Interviewer: The target is the bacterial addiction module toxin RelE: MQRRGELLPRARKDLEALPLSIQDQIIAKIELLRDFPELGPAMVDAFQGYRAILAAKNSYRVVYRILADDLVEVAYIRQCARQTRLRLVRGKE

The starting nanobody, numbered sequentially rather than by an antibody scheme, is: QLQLVESGGGLVQAGGSMRLSCAASRNLIYGVFGWHRQAPGKQRELVAKILGLTTDYADSVKGRFTISRDNTKNTVYLQMNSLKVEDTAVYYCAAREFLSTEIYWGQGTQVTVSS

Designer: All structures and binding effects here are model predictions, so experiments might show something different.

Interviewer: In the model, does the binder mutation L99->Q tighten or loosen the complex?

Designer: It loosens the modelled complex. L99, in CDR3, rests against the target's G5, E6, I30 and R34, and its backbone hydrogen-bonds to E31. Glutamine gives no reliable pose, which suggests a polar amide is a poor substitute for that packing. The starting design remains our template.

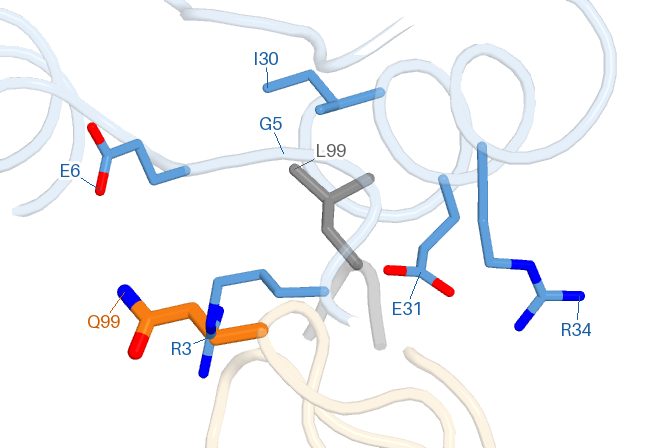
L99->Q is overlaid on the template's pose, with the old side chain gray, the new one orange, and target residues including G5, E6, I30 and R34 blue. Dashes in these pictures mark polar contacts in a single prediction; the text goes by what most predictions agree on, which may be fewer bonds.

Interviewer: Is L51->V, in CDR2, likely to harm binding?

Designer: Yes, it is likely harmful. L51 lies against the target's I27 and E31, and with valine the binder can't be placed confidently. The shorter side chain may not reach that helix. Leucine stays.

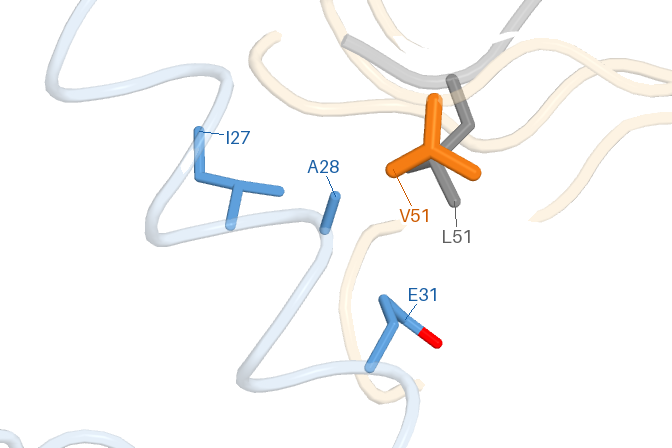
L51->V is shown with target residues I27, A28 and E31.

Interviewer: I only have budget for variants that improve binding. Does R96->Q qualify?

Designer: It doesn't; predicted binding goes down. R96, in CDR3, forms a salt bridge with the target's E31, though it also sits near the like-charged R34. Neutral glutamine leaves the pose uncertain, so I infer that the attraction outweighs the repulsion.

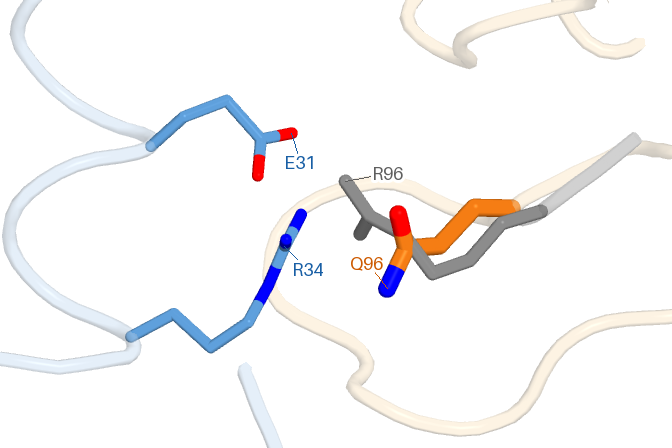
R96->Q appears beside target residues E31 and R34.

Interviewer: What's the verdict on L51->V together with L99->E?

Designer: Unfavourable, with weaker predicted binding. No dependable structure emerges. Valine shortens the side chain facing the target's I27 and E31, while glutamate puts a negative charge near its acidic E6 and E31. Both could hurt, but valine is already unfavourable alone, so glutamate's share is unclear.

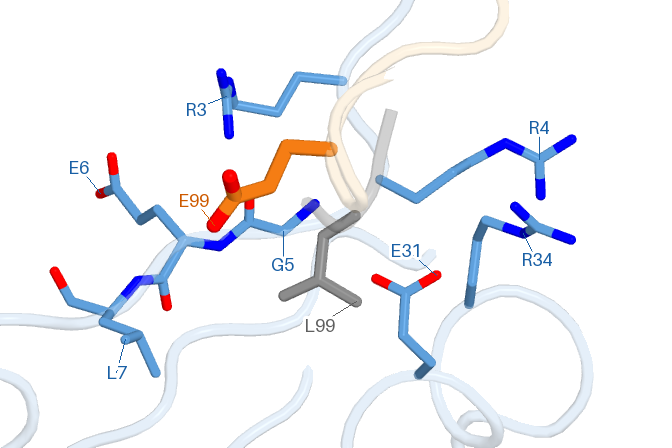
L99->E is overlaid on the template's pose near target residues G5, E6, L7, E31 and R34.

Interviewer: True or false: compared with the template, Y30->W plus G52->V changes binding very little.

Designer: False; predicted binding improves greatly. In CDR1, Y30 touches the target's L15 and I27 and hydrogen-bonds to Q23. The larger tryptophan keeps all that and also reaches L7, R12 and E16. In CDR2, G52 only grazes the target's D24, whereas valine packs against L20 and D24 and bonds to D24 through its backbone.

The binder's L53 trades its packing on target D24 for a backbone hydrogen bond and picks up L20 and S21, while the binder's L99 loses contact with target R34. Burying more hydrophobic surface probably explains the gain, though this variant can't divide the credit. Both mutations enter the template.

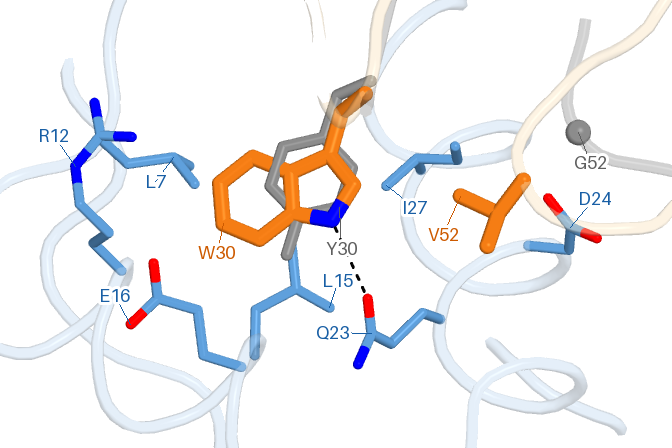
Y30->W and G52->V are shown with target residues L7, R12, L15, E16, Q23, D24 and I27.

Interviewer: How would you characterise the impact of F98->L on the bound state?

Designer: The modelled bound state is stabilised. At this CDR3 position, both residues contact the target's L7, I27, I30 and E31. A backbone hydrogen bond to target R3 disappears, and the binder's L99 regains target R34. The contacts don't fully explain the gain; perhaps the smaller leucine fits this largely hydrophobic patch more easily. L98 is carried forward.

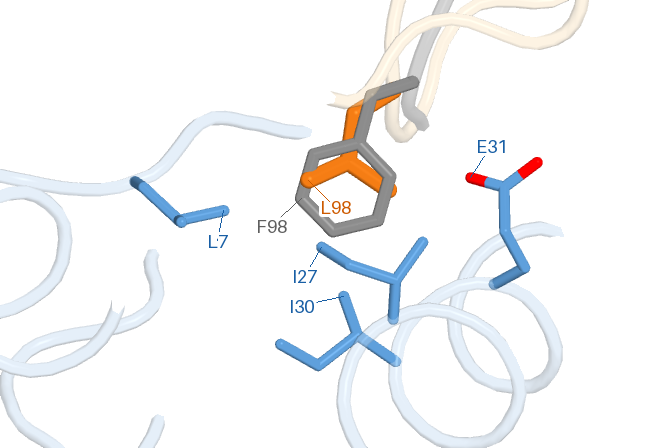
F98->L sits among target residues L7, I27, I30 and E31.

Interviewer: Does the reversion W30->Y tighten or loosen the modelled complex?

Designer: It is predicted to loosen it. Tyrosine keeps the hydrogen bond to the target's Q23 and touches L15, E16 and I27, but no longer reaches L7 or R12. The broader ring seems useful in this template, so W30 stays.

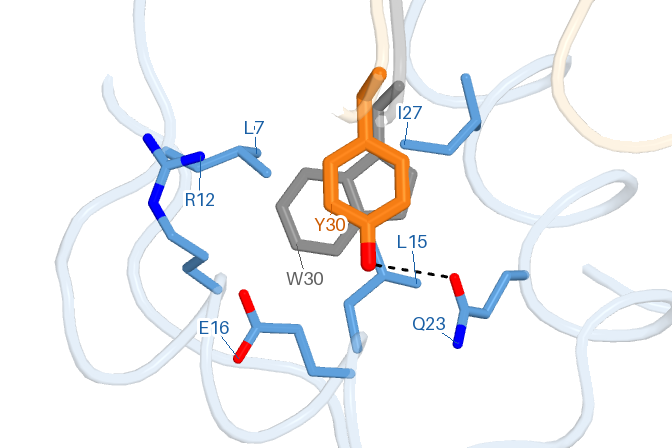
W30->Y is shown with target residues L7, R12, L15, E16, Q23 and I27.

Interviewer: Is L98->H combined with L99->H likely to be harmful?

Designer: Yes, likely very harmful. Between them, these leucines cover target residues including L7, I27 and I30, and the L99 backbone pairs with that of the target's R4 and G5. With two histidines, the model finds no convincing arrangement. Polar rings probably suit this greasy surface poorly, though their effects can't be separated here.

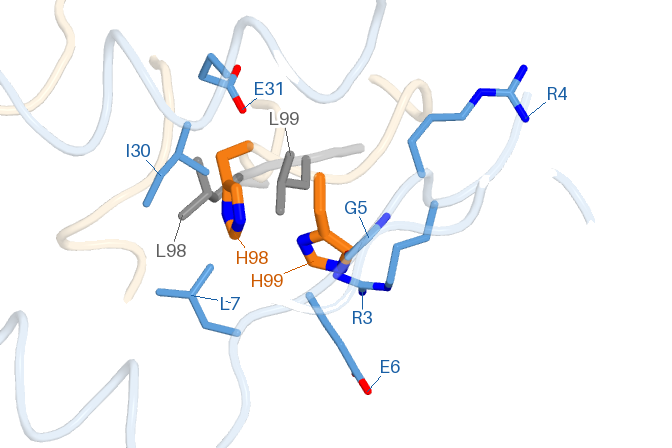
L98->H and L99->H are overlaid on the template's pose near target residues R4, G5, L7, I30 and E31.

Interviewer: If I can only pay for improved binding, does L51->Q qualify?

Designer: It qualifies; computed binding goes up. In the current template, L51 merely brushes the target's D24, I27 and A28. Glutamine packs against I27 and E31 and hydrogen-bonds to E31, so it appears to supply both reach and a donor for that carboxylate.

Nearby, the binder's V52 gains target I27 but loses its backbone bond to D24, and the binder's L53 packs against target D24 again. Q51 joins the template.

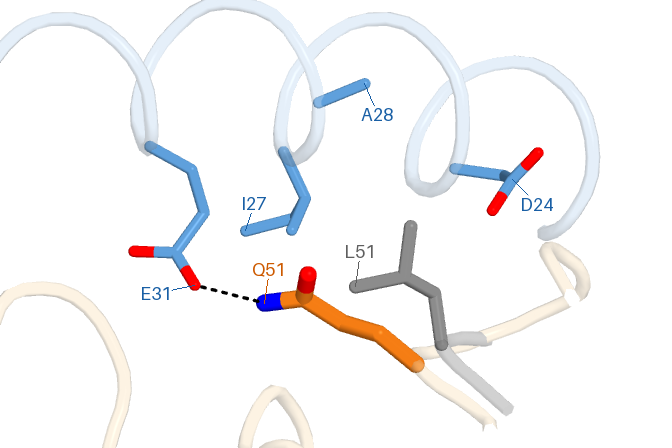
L51->Q appears with target residues D24, I27, A28 and E31.

Interviewer: What's the verdict on L99->W with E102->M, both in CDR3?

Designer: Unfavourable; binding is expected to weaken. Tryptophan reaches the target's L7 and V74 and bonds to the I30 backbone, but gives up L33 and the backbone bonds to G5 and E31. Methionine settles against target M1, which E102 hardly touches.

Meanwhile, the binder's L98 loses target I30, and its S100 loses hydrogen bonds to target Q2 and R34. The bulky ring may displace the loop, but neither mutation is isolated, and neither is kept.

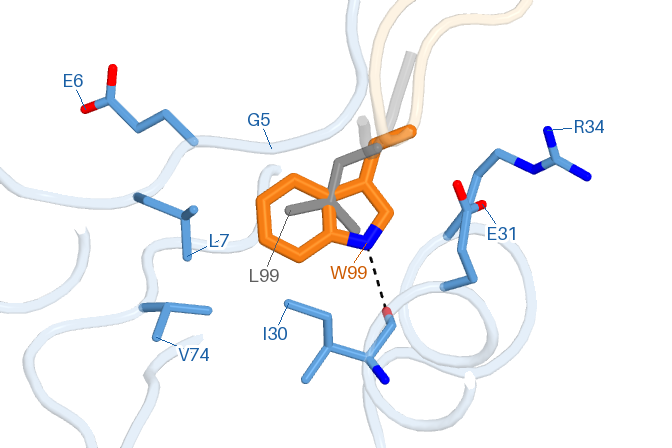
L99->W is shown with target residues G5, E6, L7, I30, E31, R34 and V74.

Interviewer: True or false: R96->Y changes binding very little relative to the template.

Designer: False; predicted binding deteriorates sharply. The salt bridge to the target's E31 is gone, and tyrosine only skims E31 and R34. The binder's Q51 also loses its hold on target E31, and its L99 loses the backbone pairing with target R4. As with glutamine here, the missing positive charge is the likely cause.

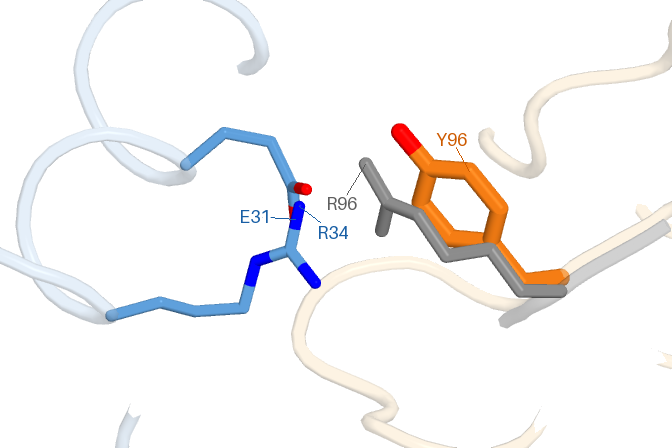
R96->Y appears beside target residues E31 and R34.

Interviewer: How does L98->W affect the bound state?

Designer: It is strongly destabilised in the model. Tryptophan retains the target's L7, I27 and I30, adds L15 and hydrogen-bonds to E31. However, E31 loses its salt bridge with the binder's R96 and its contacts with the binder's Q51. The large ring seems to gain its own contacts at the expense of a more valuable network.

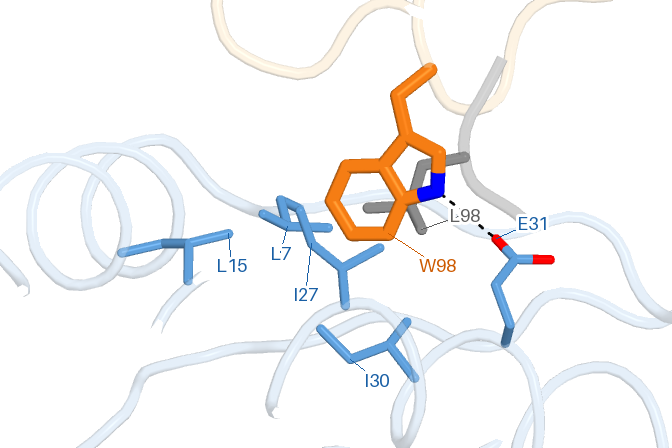
L98->W sits among target residues L7, L15, I27, I30 and E31.

Interviewer: On the present template, does L99->Q tighten or loosen the complex?

Designer: It loosens the modelled complex greatly. Leucine now lies against the target's G5, E6, I30, L33 and R34, with backbone bonds to R4, G5 and E31. Glutamine again yields no trustworthy pose. It could make the same backbone bonds in principle, so the nonpolar side chain may be what holds them in place.

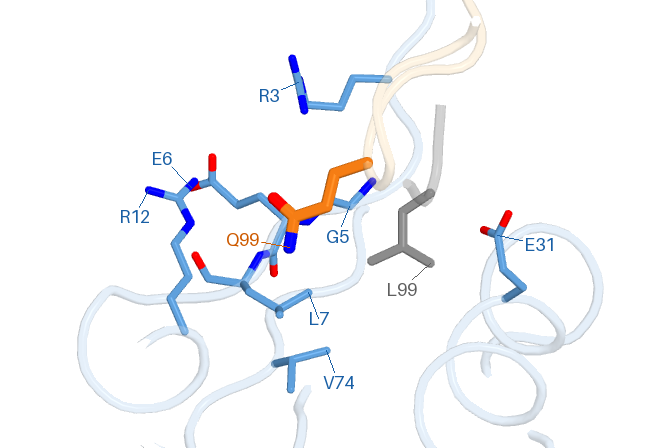
L99->Q is overlaid on the template's pose near target residues G5, E6, L7, E31 and V74.

Interviewer: Is L53->F with E102->M likely to hurt binding?

Designer: Yes, it likely does. Phenylalanine makes the same contacts as leucine with the target's L20, S21 and D24, and methionine packs against target Q2, which glutamate scarcely meets. The binder's V52 loses target L20, possibly through crowding, but the contacts explain little and either mutation could be responsible. The template is unchanged.

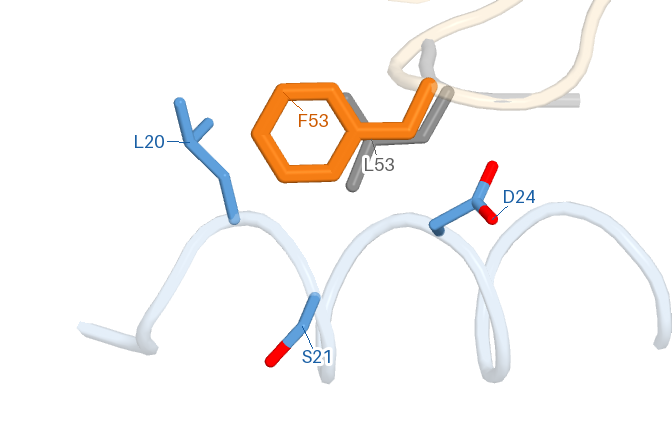
L53->F is shown with target residues L20, S21 and D24.

Interviewer: With my budget reserved for better binding, does W30->Y qualify on this template?

Designer: It doesn't; predicted binding is about flat. Tyrosine loses the target's R12 and E16 but keeps L15, I27, the Q23 hydrogen bond and, this time, L7. The binder's S100 also loses its bond to target Q2. Retaining L7 might be why the reversion is tolerated now, a reminder that a mutation's effect depends on its background. W30 stays.

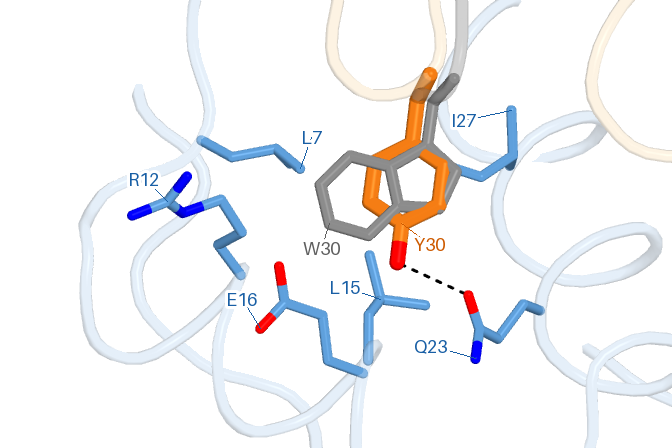
W30->Y appears with target residues L7, R12, L15, E16, Q23 and I27.

Interviewer: What's the verdict on Q51->Y?

Designer: Unfavourable, with much weaker computed binding. Glutamine's packing and hydrogen bond to the target's E31 vanish, and tyrosine makes only glancing contact with D24 and I27. The binder's V52 recovers its backbone bond to target D24, but binder residues V52, L53 and L99 lose packing on target I27, D24 and L33, respectively. A rigid ring apparently can't fit where the flexible amide does.

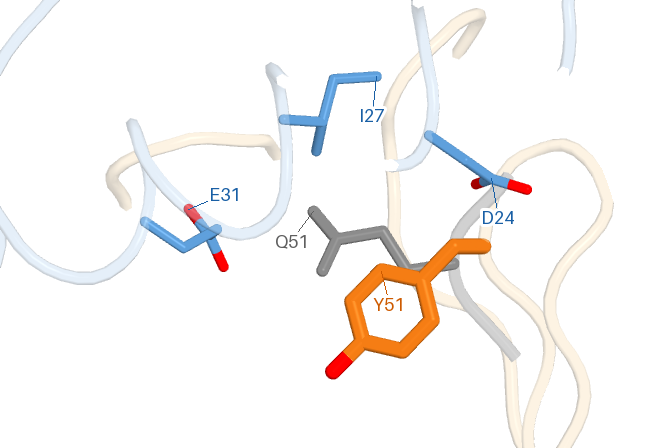
Q51->Y is shown with target residues D24, I27 and E31.

Interviewer: True or false: L99->H alone makes little difference to binding.

Designer: False; binding is predicted to fall steeply. Where leucine packs beside the target's I30 and L33 and pairs with the R4 and G5 backbone, histidine leaves the binder without a well-defined placement. That again suggests this site dislikes polar side chains.

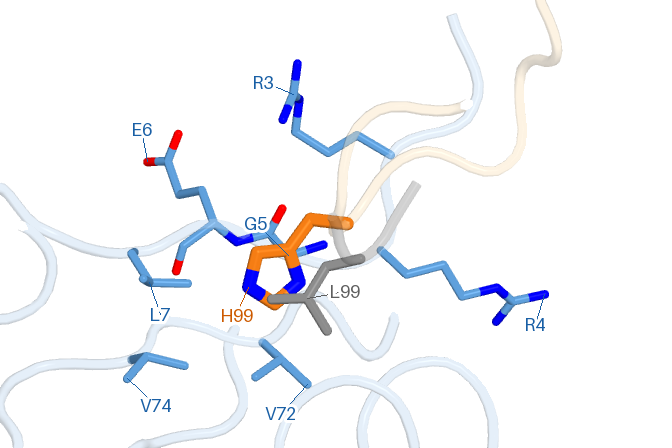
L99->H is overlaid on the template's pose near target residues R4, G5, E6, L7, V72 and V74.

Interviewer: Which design comes out best overall?

Designer: The one carrying Y30->W, L51->Q, G52->V and F98->L. It is predicted to bind far better than the start, with a confidently modelled interface.

Its sequence is: QLQLVESGGGLVQAGGSMRLSCAASRNLIWGVFGWHRQAPGKQRELVAKIQVLTTDYADSVKGRFTISRDNTKNTVYLQMNSLKVEDTAVYYCAARELLSTEIYWGQGTQVTVSS

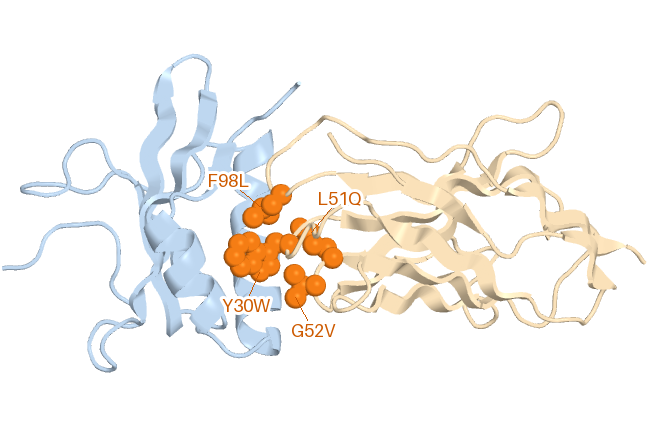
The whole final complex shows the target in pale blue and the binder in pale orange, with side chains that differ from the start as orange spheres.

Interviewer: So what does this target want from a binder?

Designer: The predictions favour well-fitted hydrophobic side chains over the target's L7, L15, L20, I27 and I30. In the binder's CDR3, that means leucines at 98 and 99, with the backbone at 99 pairing with the target's R4 and G5. At binder position 30, they favour an aromatic residue that hydrogen-bonds to target Q23; tryptophan is the safer choice, although tyrosine matches it in one background. The binder's V52 and L53 cover the helix around target L20 and D24, though neither is varied alone.

They also favour two polar partners for the target's E31: a positively charged arginine at binder position 96 and a flexible hydrogen-bond donor, glutamine, at 51.

On the binder, they argue against removing the charge at 96, putting polar residues at 99, and using valine or tyrosine at 51. Tryptophan is disfavoured at 98 and possibly at 99, where its extra contacts appear to cost neighbouring residues theirs.